# A helical minibinder against an HP domain

The target, an HP domain-containing protein from Amniota (possibly one domain of it): DTEVSNQITLVEDVLAKLCKTIYLLADLLARPLPEGVDPLKLEIYLTDEDFEFALDMTRKEYNALPSWKQVNLKKTGGLF

The 75-residue starting binder: YRERVRRIRNYLREIIAYLRNNGDEAKARIVEKIRELLEKGREEFEQLEEPSEEDMREFMNFLDIIMERVERILQ

The site spans a helical stretch of the target (S67, W68, K69, V71, N72, K75) and its loop residues D38, P39, L40, P66 and F80. The binder meets them with helices 2 and 3. Every structure and binding outcome here comes from computation, not experiment. Each step alters the parent sequence, the best design so far, and its substitutions carry forward only if it comes out ahead.

## Around target W68 and N72

We begin with E to L at position 44 and E to D at position 58. Binder E44 touches target P66 and hydrogen-bonds to S67; binder E58 contacts target W68 and K69. Predicted binding is greatly reduced, with no reliable placement of the binder. Leucine cannot make glutamate's hydrogen bonds, which may contribute.

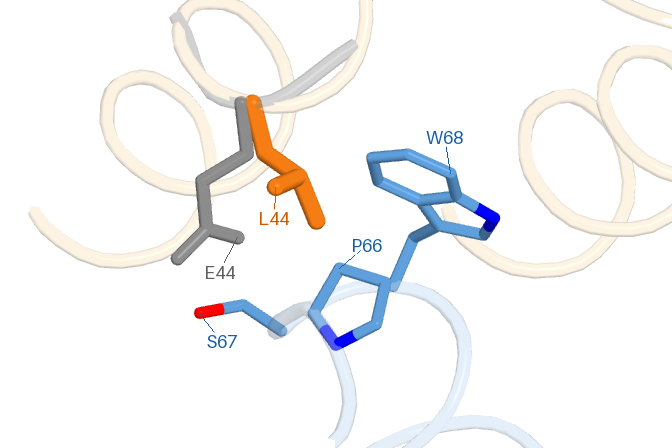
E to L at position 44 on the parent's pose, with the old side chain gray, the new orange, and target P66, S67 and W68 blue. Each close-up shows one of several predicted models, with close polar atoms joined by dashes; some don't hold up in repeat predictions, and the text doesn't count them.

Next come F to I at position 45, N to D at 61, F to S at 62 and R to N at 69. The originals cover target W68, V71, N72, L40 and F80. This is a poorer predicted binder. Position 61 loses its hydrogen bond and 69 leaves target L40; serine probably also buries less surface.

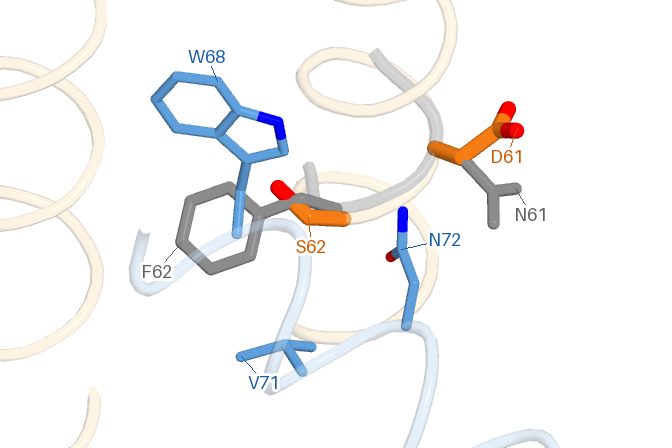
F to S at position 62 and N to D at 61, beside target W68, V71 and N72.

E to L at position 25, outside the interface, accompanies E to G at position 58, where glutamate touches target W68 and salt-bridges K69. The variant comes out ahead in the prediction and becomes the parent sequence. Glycine keeps only the backbone hydrogen bond to target N72, and binder F62 gains another. These contacts do not clearly explain the gain.

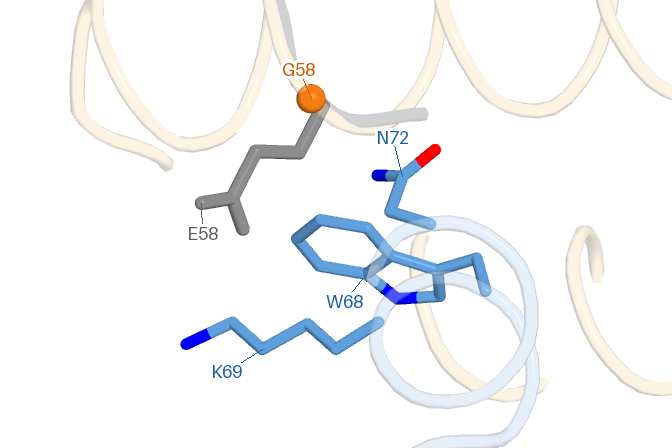
E to G at position 58, with target W68, K69 and N72.

I to L at position 34, against target L40, comes with N to D at position 61, hydrogen-bonded to target N72. Predicted binding is essentially unchanged. Leucine also reaches target F80, while aspartate loses the bond; the effects may be small or may cancel.

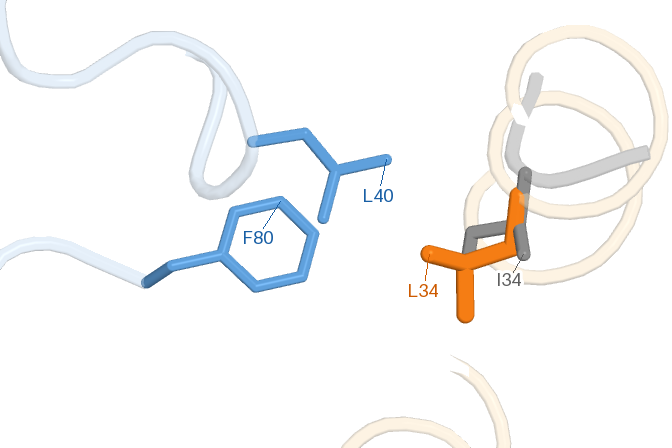
I to L at position 34, near target L40 and F80.

## The target's lysines and hydrophobic center

This step makes D to K at position 55, beside target W68, and R to F at position 72, which hydrogen-bonds to target F80's backbone. It falls far behind in the prediction and docks uncertainly. Lysine may repel target K69, the aspartate's partner in the starting design.

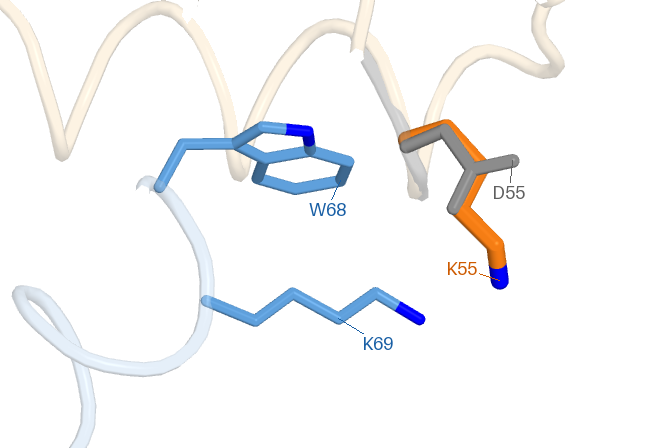
D to K at position 55, overlaid on the parent's pose near target W68 and K69.

D to K at position 55 is also paired with E to Q at position 68, whose glutamate salt-bridges target K75. Predicted binding drops sharply, and no dependable complex emerges. Removing acids near two target lysines plausibly spoils the charge match.

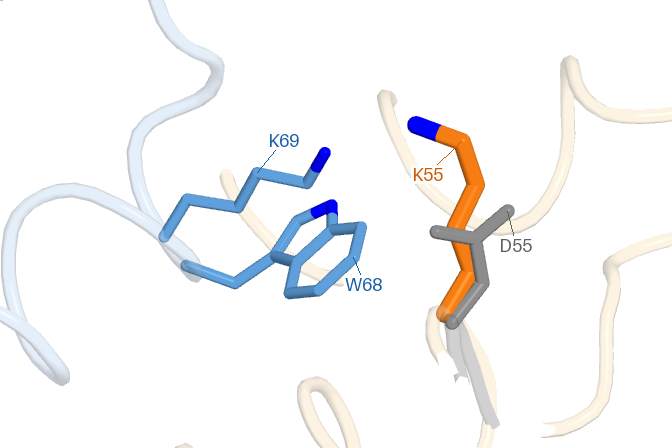
Target W68 and K69, with D to K at position 55 on the parent's pose.

Now we have L to Y at position 37, F to M at both 59 and 62, and I to M at 65. Their contacts include target W68, V71 and F80. The result is a much poorer predicted binder with an uncertain pose, suggesting that shape matters as well as hydrophobicity.

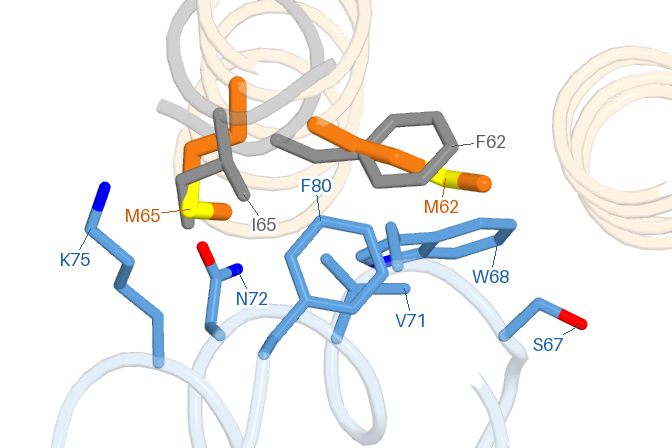
I to M at position 65 and F to M at 62, facing target W68, V71 and F80.

D to N at position 55 and E to S at position 68 replace the acids contacting target W68 and K75. Predicted binding is greatly reduced, and the placement is unreliable. Simply neutralizing this pair appears costly.

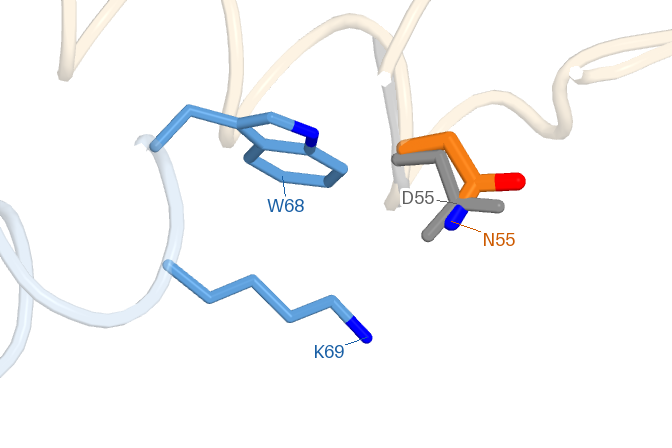
D to N at position 55 on the parent's pose, beside target W68 and K69.

Another step combines K to Q at position 33, E to K at 44, D to E at 55 and G to P at 58. The originals meet target D38, L40, P66, S67, W68 and N72. It comes out far behind in the prediction, without a trustworthy pose. Proline may distort helix 3, and polar contacts are probably lost.

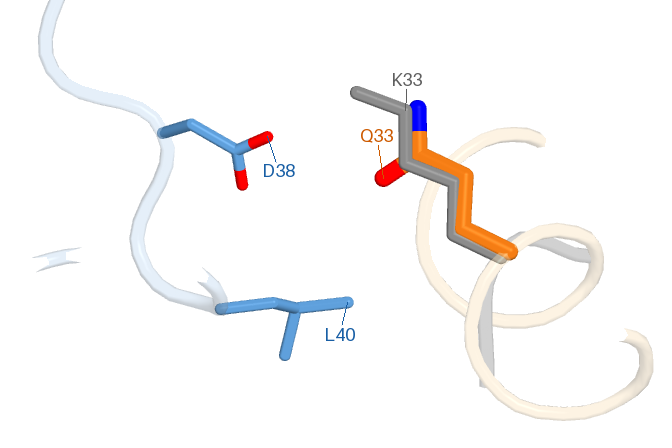
K to Q at position 33 on the parent's pose, near target D38 and L40.

F to Y at position 62, over target W68 and V71, joins R to E at position 72, bonded to target F80's backbone. Predicted binding stays about level. Tyrosine preserves the packing, while glutamate loses the bond, perhaps offset by relieving repulsion from target K75.

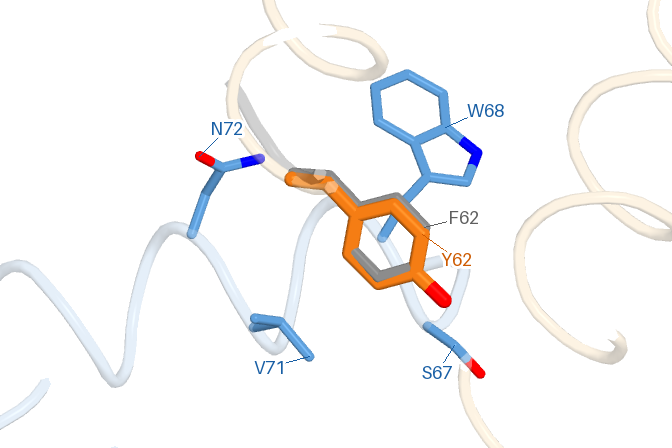
F to Y at position 62, with target W68, V71 and N72.

## The patch at target L40 and F80

I to M at position 30 and R to I at position 69 change two neighbors of target L40. This is a far poorer predicted binder. Methionine only grazes L40, isoleucine retains just target F80, and binder L37 and I65 lose F80, so the whole patch seems to loosen.

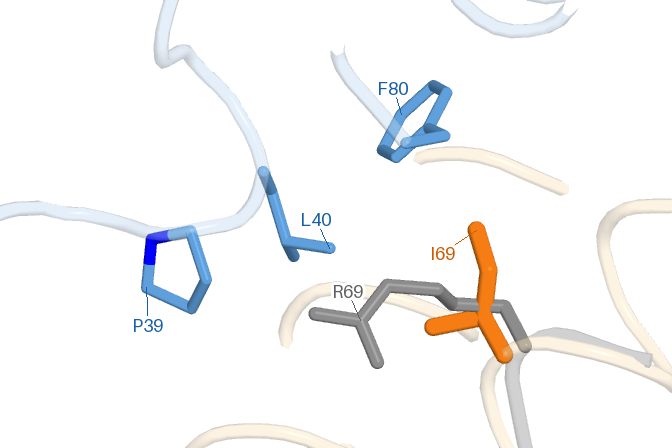
R to I at position 69, beside target P39, L40 and F80.

Next are L to W at position 37, D to V at 55, I to N at 65 and E to W at 68, whose contacts span target W68, V71, N72, K75 and F80. Predicted binding falls steeply, leaving no convincing pose. Disrupted packing and lost acids could both contribute.

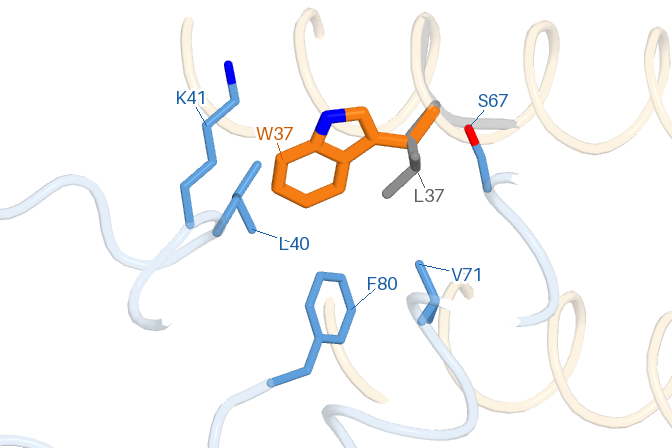
L to W at position 37 on the parent's pose, near target L40, V71 and F80.

I to L at position 30, K to Q at 40, N to D at 61 and R to Y at 69 alter partners of target L40, S67, N72 and F80. Predicted binding is improved, giving a new parent sequence. The partners persist, except that aspartate scarcely reaches N72. Tyrosine may cover L40 and F80 better than arginine, though no substitution is isolated.

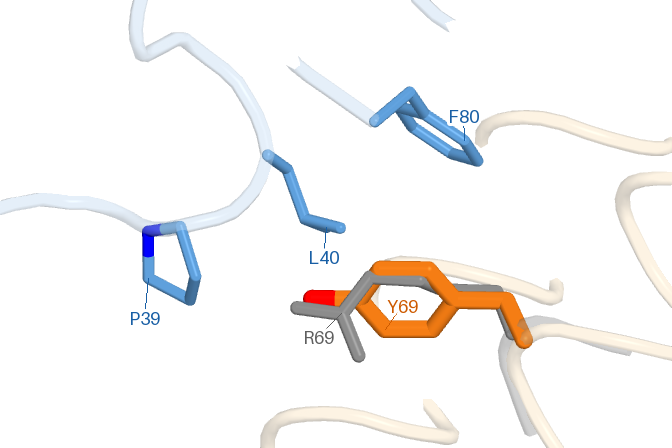
R to Y at position 69, with target P39, L40 and F80.

## Across the aromatic face and its rim

F to L at position 59, on target W68, comes with D to Q at position 61, at the edge of target N72. The prediction is about even. Leucine keeps W68 and glutamine rests against N72, suggesting some latitude at both positions.

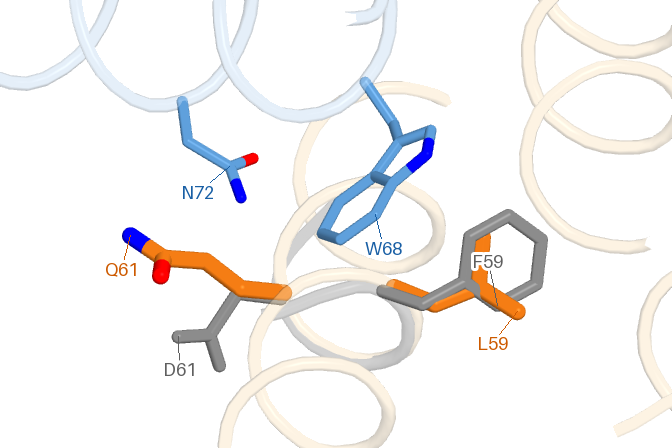
F to L at position 59 and D to Q at 61, beside target W68 and N72.

L to K at position 30 and I to V at 34, both on target L40, accompany G to F at 41 and D to E at 55, both near target W68. Predicted binding is much reduced. Positions 30 and 34 disengage, binder F41 contacts W68 while binder F45 loses it, and position 55's salt bridge to target K69 disappears. Any of these could matter.

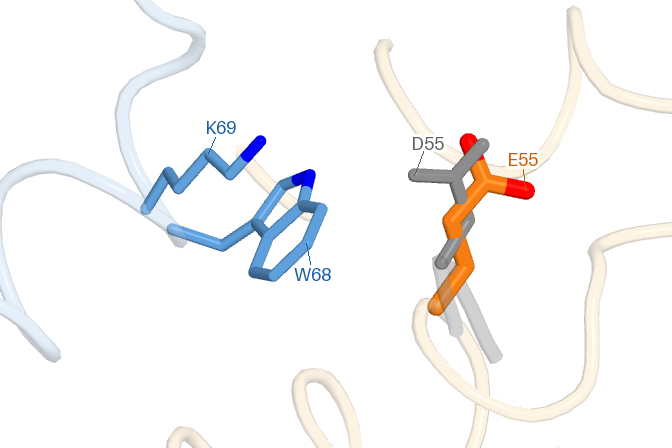
D to E at position 55, with target W68 and K69.

E to L at position 68 and R to H at position 72 replace the partners of target K75 and F80's backbone. The variant lands far behind in the prediction. Leucine touches both target residues and histidine makes no lasting contact; added packing apparently cannot replace the polar links.

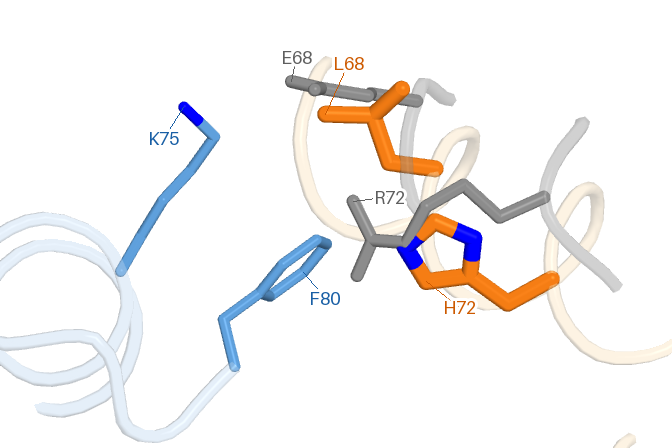
E to L at position 68 and R to H at 72, near target K75 and F80.

L to Y at position 37, F to L at both 59 and 62, and Y to W at 69 change the cover over target L40, W68, V71 and F80. Predicted binding is sharply reduced, and the pose is doubtful. Larger rings may crowd F80 while leucines underfill the space around W68.

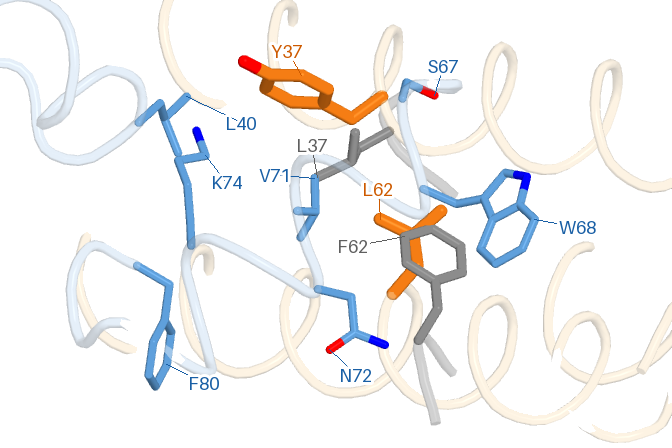
L to Y at position 37 and F to L at 62, facing target L40, W68, V71 and F80.

Q to M at position 40 and E to A at 44, both on target S67, join F to L at 62 and Y to N at 69, on the target's hydrophobic residues. This is a much poorer predicted binder, with no secure placement. Lost hydrogen bonds and aromatic surface are plausible causes.

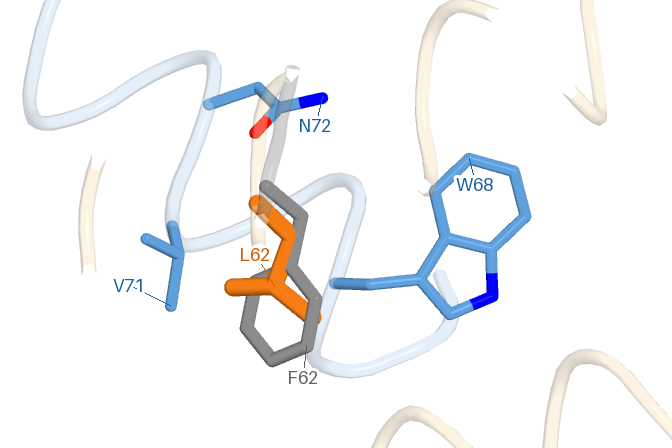
F to L at position 62 on the parent's pose, beside target W68, V71 and N72.

## The whole interface

The best design, a better predicted binder than the start: YRERVRRIRNYLREIIAYLRNNGDLAKARLVEKIRELLEQGREEFEQLEEPSEEDMRGFMDFLDIIMEYVERILQ

It carries L25, L30, Q40, G58, D61 and Y69.

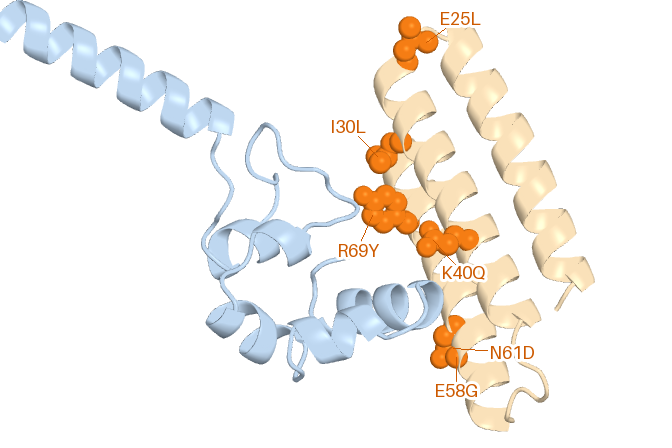
The final complex, with the target pale blue, the binder pale orange and substituted side chains as orange spheres.

Because substitutions always come in groups, individual preferences are inferences. The predictions favor a fitted hydrophobic center: aliphatic binder residues at 30, 34, 37 and 65 against target L40, V71 and F80, tyrosine at 69, and phenylalanine at 45 with an aromatic ring at 62 against target W68. Binder position 58 accepts glycine, 59 accepts leucine, and 61 takes several polar side chains.

At the rim, they favor binder E44 for target S67, D55 for target K69 and E68 for target K75. They disfavor combinations that remove these acids, put a bulky ring at 37, take the ring from 62, or withdraw packing from target L40.